The target is a bacterial thioesterase domain-containing protein.

Target sequence: MTIKEFFKNDRYAALSGVELLEAAPGAAKARMEVRDMHLNAGNVVQGGAIFTLADLTFGAAVNAYGNWAVSVETSIRYFQGVSTGTLFAEARAVHVHRKLATFEVTVTNEKEELIALFTATAYRKKNVLPFA

Starting antibody Fv, numbered sequentially along each chain: VH: EVQLQESGPSLVKPSQTLSLTCSVTGDSITRRLWSWIRKFPGNKLEYMGYILFSGRAIYHPSLKSRISITRDTSKNQYYLQLNSVTTEDTATYYCASGRGRVWGAGTTVTVSS VL: DIVLTQSPATLSVTPGDSVSLSCRASQSNSDALHWYQQKSHESPRLLIKYISELQSGIPSRFSGSGSGTDFTLSINSVETEDFGMYFCQQYSFDRNTFGGGTKLEIK

In silico complex, binder last:
């Protein structure tokens, strides 16, 4: 089972249309096409949808080391609204220790403009993942 | 519209440090990724690295030991520093938005004794 | 690392001809493959992003296609302003690579 196949089983991210493009230890890329279902009452993408894109991308990057990891803390800042197009997320490790890993995820539009900045700390368990 | 302009020395001696400045107009440097790319004699392009929205820089592995990319948000400028240059670092150096969306005019740097 | 091999190295054509430029990646990777044009004494200009997406302001005679390891830039009815160098670029995380380029020149 590949890491991409594994993350297709994230039902919430799949419902939102998040597509994992690449994953490796400490790095991942994903995208999400903006659809009508993502829009809030003001016709801009709901912050939770952007969070879902960033969170899956983080999860792929941290779990690509081969051990289960769970989120301890996440934070997201939104810089501008989006109503159409495709959003891209890129996760990068900031600091990785045996038990804790800190990640950054940037969310950009098709013009490479910053839409959101997401950060997270994960606790890395001993359990081994199926794709490891 | 975003415009970029490189500045710095045109001649650097071997073993010295090459320092270049990219001045950005038309957008804040905190809103995008910003890159350094170089073109060798013979038309070979090499992607050197970029600086993230946070100010953290990401480098090409072959350059990682001697490259530094930094920024000054108050001047809307970002910088390339390449240590311990050799004649093989002779190239035209470009700054660019994103991973190559908009390019500066380029500046030619010769490394020669 | 990803190696991008562009062919041919030089392509001599008459204005009005239609041409295809090849870019082959050493491994299947991502859709982050872009095409650039660089005319003599100018900076590179982005033509195509993500294999087939035409950059704003680029004439529709340019198009991109491909998947996996094989990618193509097509120019339908070459114009005199199209002569110059063409580069492909692909990136995967921090691995960002350019092809060696194809020179498009007047026959």
């Amino acid at each position: 089972m590949t890491i991409k196949e594994f993350f297709k089983n994230d039902r919430y991210a799949a419902l939102s249309g998040v597509e994992l493009l690449e994953a490796a230890p400490g790095a991942a890329k994903a995208r999400m096409e903006v659809r009508d279902m993502h829009l809030n009452a003001g016709n801009v993408v709901q912050g939770g949808a952007i969070f879902t894109l960033a969170d899956l991308t983080f999860g792929a990057a941290v779990n690509a080391y081969g051990n289960w990891a769970v989120s301890v803390e996440t934070s997201i800042r939104y810089f501008q609204g989006v109503s159409t197009g495709t959003l891209f997320a890129e996760a990068r490790a900031v600091h990785v220790h045996r038990k804790l890993a800190t990640f950054e995820v940037t969310v950009t539009n098709e013009k490479e403009e910053l839409i959101a900045l997401f950060t997270a700390t994960a606790y890395r368990k001993k359990n081994v993942l199926p794709f490891a | 519209e975003v415009q970029l302009q490189e500045s710095g020395p045109s001649l650097v001696k071997p073993s010295q440090t090459l320092s270049l400045t990219c001045s950005v107009t038309g957008d804040s440097i905190t809103r995008r990724l910003w890159s350094w790319i170089r073109k060798f004699p013979g038309n070979k392009l090499e992607y050197m690295g970029y600086i993230l929205f946070s100010g953290r820089a990401i480098y090409h592995p072959s350059l990682k030991s001697r490259i530094s990319i930094t920024r000054d948000t108050s001047k809307n400028q970002y910088y390339l520093q390449l240590n311990s240059v050799t004649t093989e670092d002779t190239a035209t150096y470009y700054c660019a938005s994103g991973r190559g969306r908009v390019w500066g005019a380029g500046t030619t740097v010769t490394v020669s004794s | 690392d990803i190696v991008l091999t562009q062919s041919p190295a030089t392509l001599s054509v008459t204005p009005g001809d239609s041409v295809s430029l090849s870019c082959r990646a050493s491994q299947s990777n991502s859709d982050a493959l872009h095409w650039y044009q660089q005319k003599s004494h100018e900076s590179p200009r982005l033509l195509i992003k993500y294999i087939s997406e035409l950059q704003s302001g680029i004439p529709s005679r340019f198009s991109g296609s491909g998947s996996g390891t094989d990618f193509t830039l097509s120019i339908n009815s070459v114009e005199t302003e199209d002569f110059g160098m063409y580069f492909c670029q692909q990136y995967s995380f921090d691995r960002n690579t350019f092809g060696g380029g194809t020179k498009l020149e007047i026959k």

All structures and changes in binding described here come from computation, not experiment.

## Mutant 1: VH L52R

Predicted affinity rises with VH L52R, in CDR-H2. The leucine only grazes target R92, whereas the arginine packs against it and forms a salt bridge with target E104. These gains apparently outweigh the cost of bringing two positive charges together. This mutant becomes the running best.

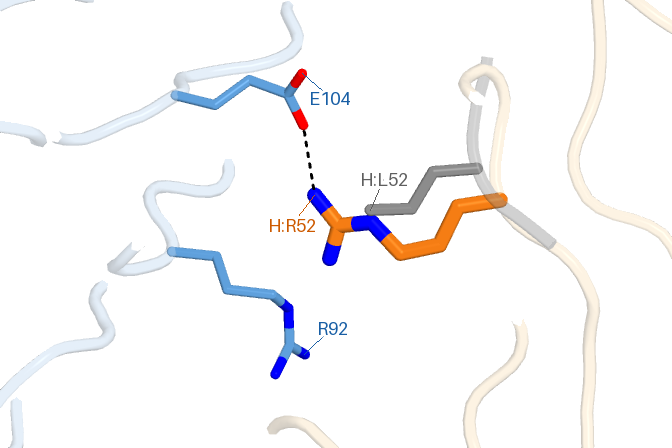
VH L52R near target R92 and E104, with the old side chain gray, the new one orange and target residues blue. Each close-up shows one of several predicted models, with close polar atoms joined by dashes; the text follows the consensus of the predictions, so the two can differ.

## Mutant 2: VH G100L and VL Y91E

Together, VH G100L in CDR-H3 and VL Y91E in CDR-L3 have a positive predicted effect. The glutamate turns a marginal contact with target K29 into a salt bridge. The leucine just reaches target E112, where glycine had no steady partner.

Elsewhere, VH Y50, S97 and R56 gain hydrogen bonds to target E90, E112 and the A93 backbone, respectively, while VH R99 and VL D94 lose salt bridges and VH R101 loses packing. The new charge pair is a plausible contributor, but neither swap is tested alone. Both join the running best.

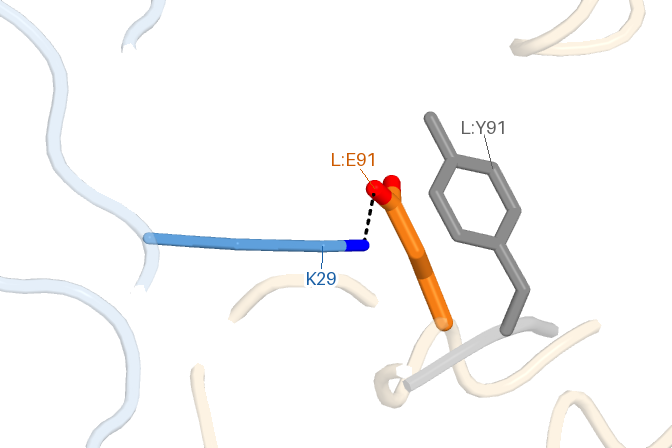
VL Y91E beside target K29.

## Mutant 3: VH R32N

With VH R32N in CDR-H1, predicted affinity falls. Arginine hydrogen-bonds to the backbone of target K111 and meets target E113 through packing and a salt bridge. The shorter, neutral asparagine rests against target E112 instead. VH R101 picks up contacts with target K111, seemingly too little compensation, so VH R32 stays.

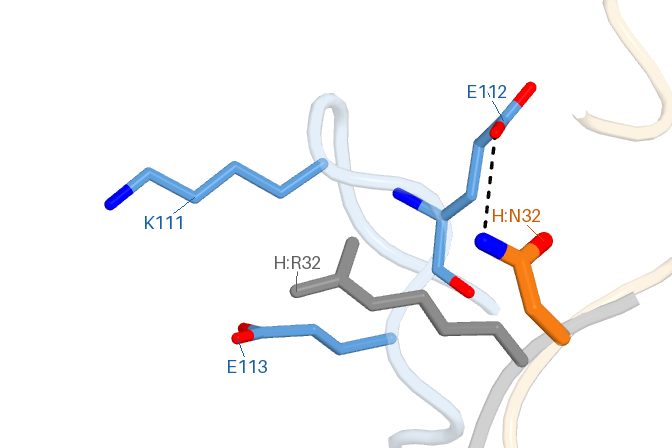
VH R32N with target K111, E112 and E113.

## Mutant 4: VH S97Y

The predicted effect of VH S97Y, in CDR-H3, is negative. Serine hydrogen-bonds to target E112, but tyrosine finds no lasting contact. VH R99 also loses its hydrogen bonds to target T108 and the N109 backbone, suggesting that the bulky ring displaces the loop. Although VL D31 gains a salt bridge with target R31, the swap is dropped.

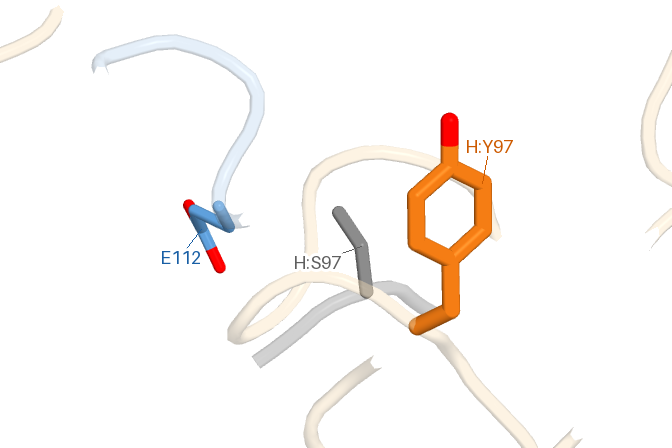
VH S97Y and target E112.

## Mutant 5: VH F53E

Predicted affinity falls when CDR-H2 carries VH F53E. Phenylalanine lies across target T106, T108 and L114, while glutamate keeps only the leucine contact. VL F93 also stops packing against target R92. A charged group is probably a poor cover for the threonine methyl groups and leucine side chain, and the running best keeps its ring.

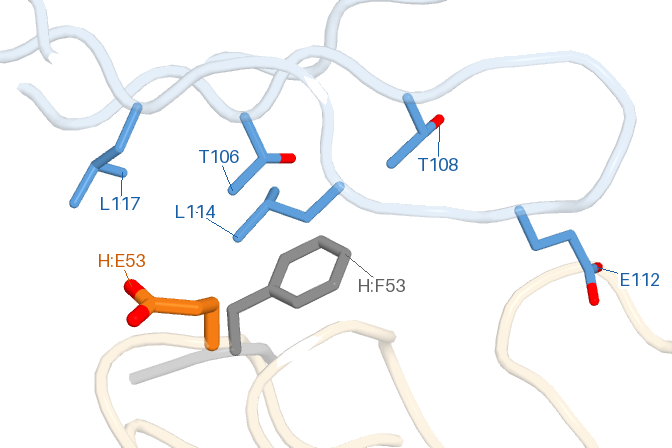
VH F53E among target T106, T108, E112, L114 and L117.

## Mutant 6: VH R56V

VH R56V, also in CDR-H2, leaves predicted affinity about the same. Valine gives up the arginine's hydrogen bond to the backbone of target A93 and makes no steady contact, and VL F93 again loses its packing with target R92. These contacts seem to contribute little. The running best is unchanged.

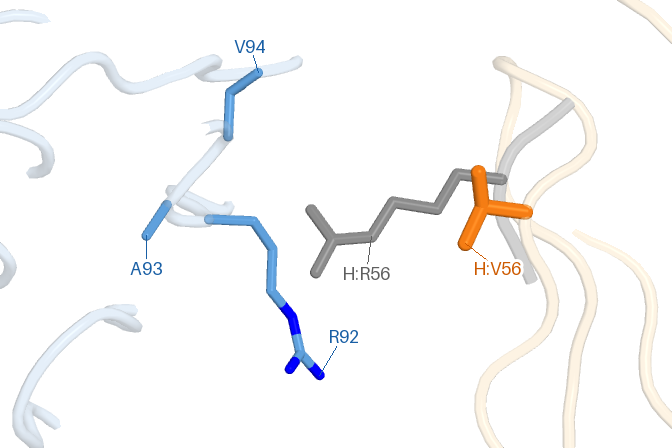
VH R56V near target R92, A93 and V94.

## Mutant 7: VH F53Y

The predicted effect of VH F53Y is roughly neutral. Tyrosine still covers target T106 and L114, though no longer T108. Set beside the glutamate result, this suggests that the patch favors an aromatic ring and tolerates a hydroxyl. Phenylalanine is retained.

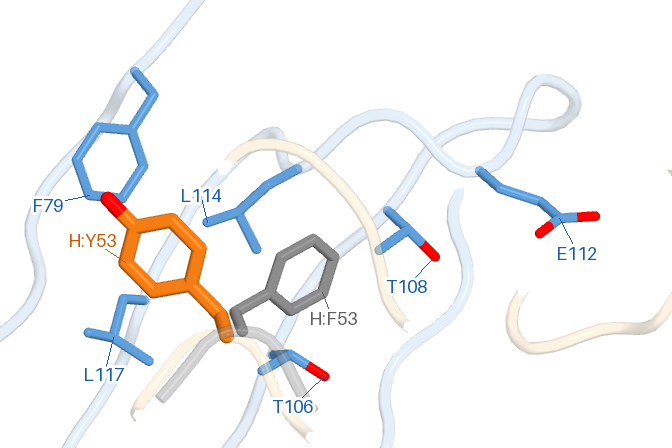
VH F53Y with target residues including T106, T108 and L114.

## Mutant 8: VL Y50I

In CDR-L2, VL Y50I makes predicted affinity fall. Both side chains pack against target L21, R31 and F88, and VL S30 and D31 even gain contacts, so the contacts do not explain the result. A flat ring may fit this surface better than a branched chain. Tyrosine stays.

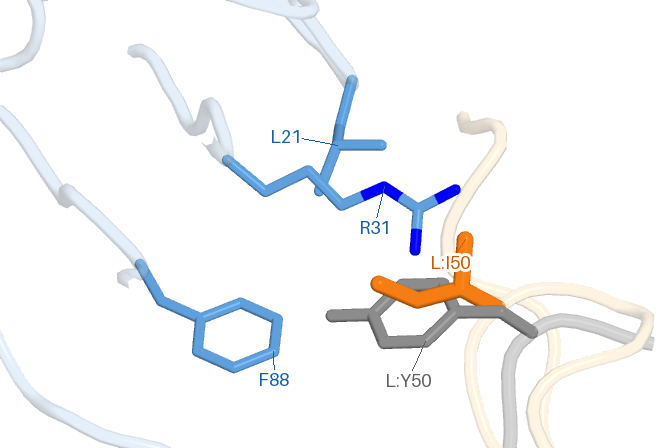
VL Y50I beside target L21, R31 and F88.

## Mutant 9: VH R31E and VL F93Y

Combining VH R31E in CDR-H1 with VL F93Y in CDR-L3 has a strongly negative predicted effect. Beforehand, VH R31 shares a backbone hydrogen bond with target L114, and VL F93 nestles among target E22, A23, A27, A28, K29 and R92. The mutant cannot be placed reliably on the target, so its contacts are unknown. The charge reversal, the added hydroxyl or both could be responsible, and neither swap is kept.

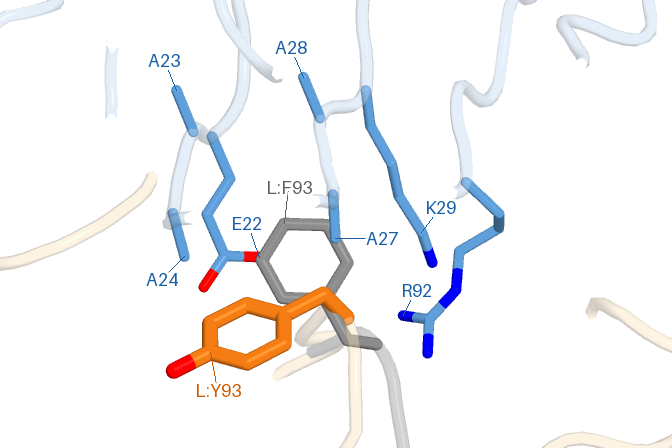
VL F93Y with target E22, A23, A24, A27, A28, K29 and R92.

## Mutant 10: VH L100R

Predicted affinity falls with VH L100R in CDR-H3. Like leucine, arginine only brushes target E112, forming no salt bridge despite the opposite charges. VL S30 gains packing with target E22, which leaves the decline unexplained. The running best retains leucine.

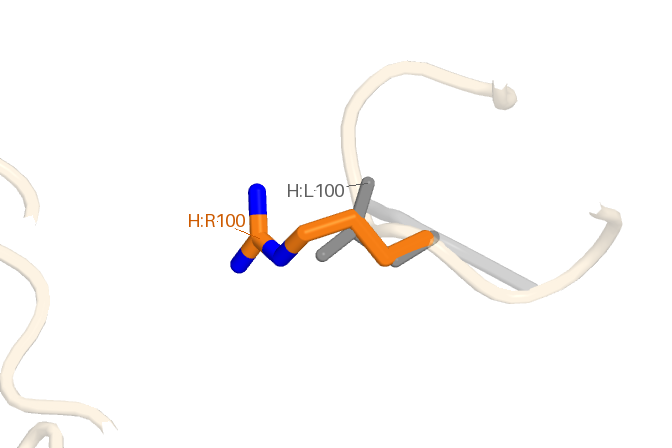
VH L100R, with no target residue near enough to draw.

## Mutant 11: VH R101G and VL N29V

For VH R101G in CDR-H3 paired with VL N29V in CDR-L1, the predicted effect is negative. The arginine lightly touches target E110, K111 and E112, and glycine keeps only the last. Valine loses the asparagine's faint contacts with target K4 and E22, while VL Y50 ceases to pack against target R31. Lost peripheral contacts or a more flexible loop might matter, but the swaps cannot be judged separately. Both are discarded.

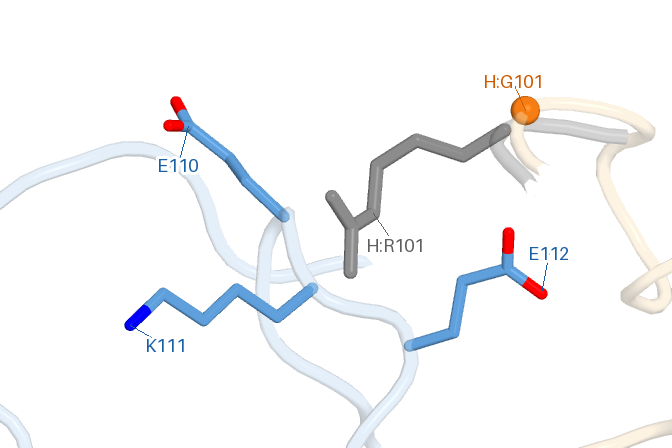
VH R101G near target E110, K111 and E112.

## Mutant 12: VL S30D

When CDR-L1 takes VL S30D, predicted affinity falls. Serine and aspartate both merely skim target K4 and L21, so the contacts offer no clear cause. Another negative charge next to VL D31 may be unfavorable. Serine remains.

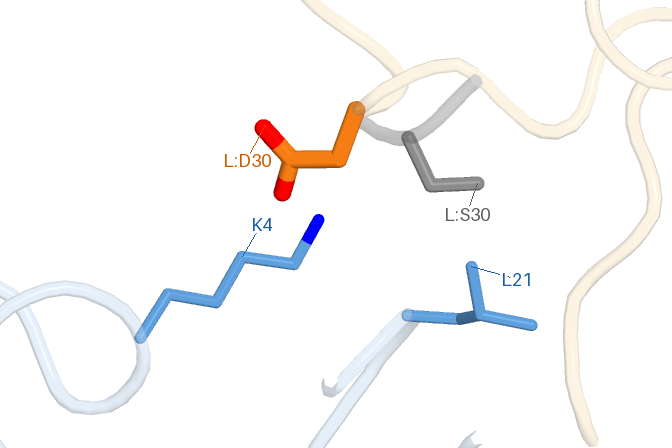
VL S30D beside target K4 and L21.

## Mutant 13: VL F93L

The predicted effect of VL F93L, in CDR-L3, is positive. Leucine preserves packing with target E22, A27, A28 and K29, loses it with A23 and R92, and gains hydrogen bonds from its own backbone to target E22 and R92. The smaller hydrophobic side chain may let the main chain settle closer. The swap enters the running best.

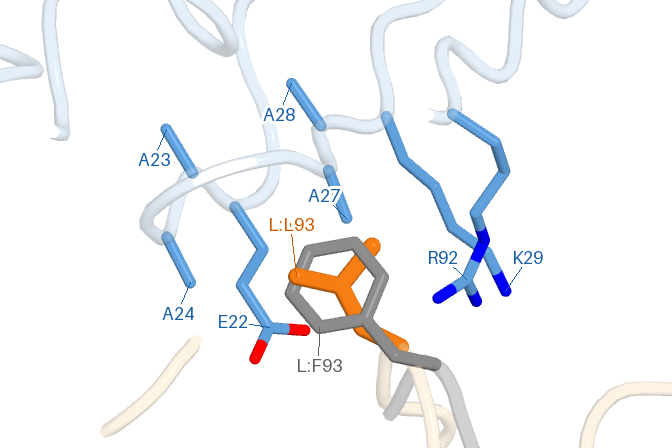
VL F93L among target E22, A23, A24, A27, A28, K29 and R92.

## Mutant 14: VH S54K

Predicted affinity hardly moves with VH S54K in CDR-H2. Serine scarcely reaches target E104, whereas lysine packs against it and forms a salt bridge. The VH G98 backbone gains a hydrogen bond to target E112, but VH R32 loses its salt bridge with target E113. Gains and losses may cancel, and the swap is not adopted.

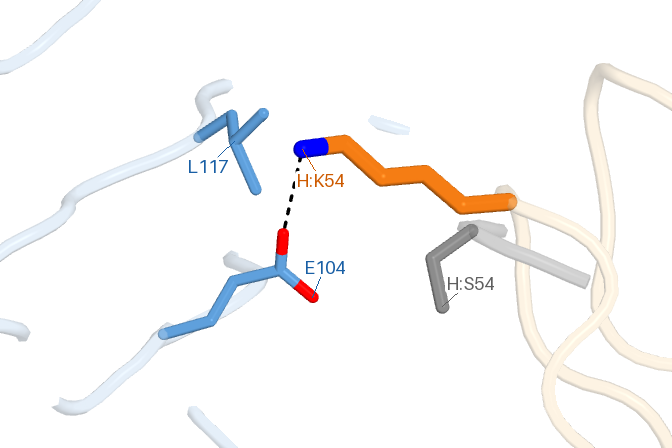
VH S54K with target E104 and L117.

## Mutant 15: VH L33M

With VH L33M in CDR-H1, predicted affinity rises. Leucine grazes target E112, and methionine grazes target E90 instead. The VH G98 backbone gains a hydrogen bond to target E112, while VH R31 loses its backbone bond to target L114. Direct contacts explain little here, though flexible methionine may help neighboring loops adjust. This mutant becomes the running best.

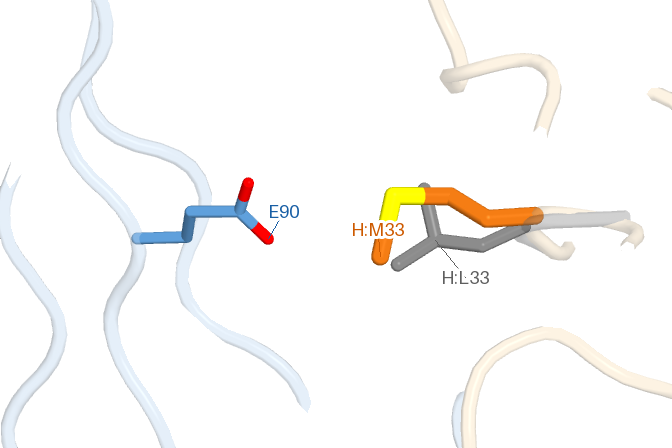
VH L33M near target E90.

## The resulting design

The overall best carries VH L33M, L52R and G100L with VL Y91E and F93L. Its predicted affinity is far above that of the start, and its interface is modelled with confidence.

Final sequence: VH: EVQLQESGPSLVKPSQTLSLTCSVTGDSITRRMWSWIRKFPGNKLEYMGYIRFSGRAIYHPSLKSRISITRDTSKNQYYLQLNSVTTEDTATYYCASGRLRVWGAGTTVTVSS VL: DIVLTQSPATLSVTPGDSVSLSCRASQSNSDALHWYQQKSHESPRLLIKYISELQSGIPSRFSGSGSGTDFTLSINSVETEDFGMYFCQQESLDRNTFGGGTKLEIK

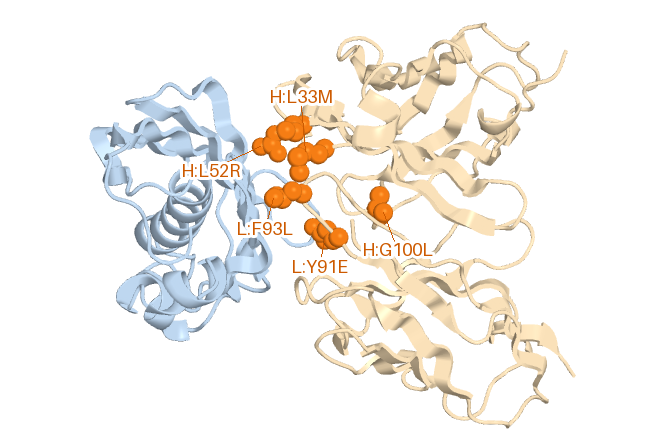
The whole final complex, with the target pale blue, the binder pale orange and side chains that differ from the start as orange spheres.

## What this target wants

The predictions favor charges that reach a partner. Glutamate at VL 91 pairs with target K29, though its benefit is never isolated. Arginine at VH 52 pairs first with target E104 and, in the final model, with target E90. Arginine is also preferred to asparagine at VH 32, where it holds the backbone of target K111.

For packing, they favor phenylalanine or tyrosine at VH 53 over target T106 and L114, tyrosine at VL 50 against target L21, R31 and F88, and leucine at VL 93 by target A27 and A28. A small polar serine suits VH 97, in a loop that hydrogen-bonds to target T108, N109 and E112. Methionine is favored at VH 33, perhaps indirectly.

The predictions argue against bulk at VH 97, replacing the VL 50 ring with isoleucine, and adding charges that find no salt bridge at VH 53, VH 100 or VL 30. Even a new salt bridge, as at VH 54, may bring no predicted gain when another is lost elsewhere.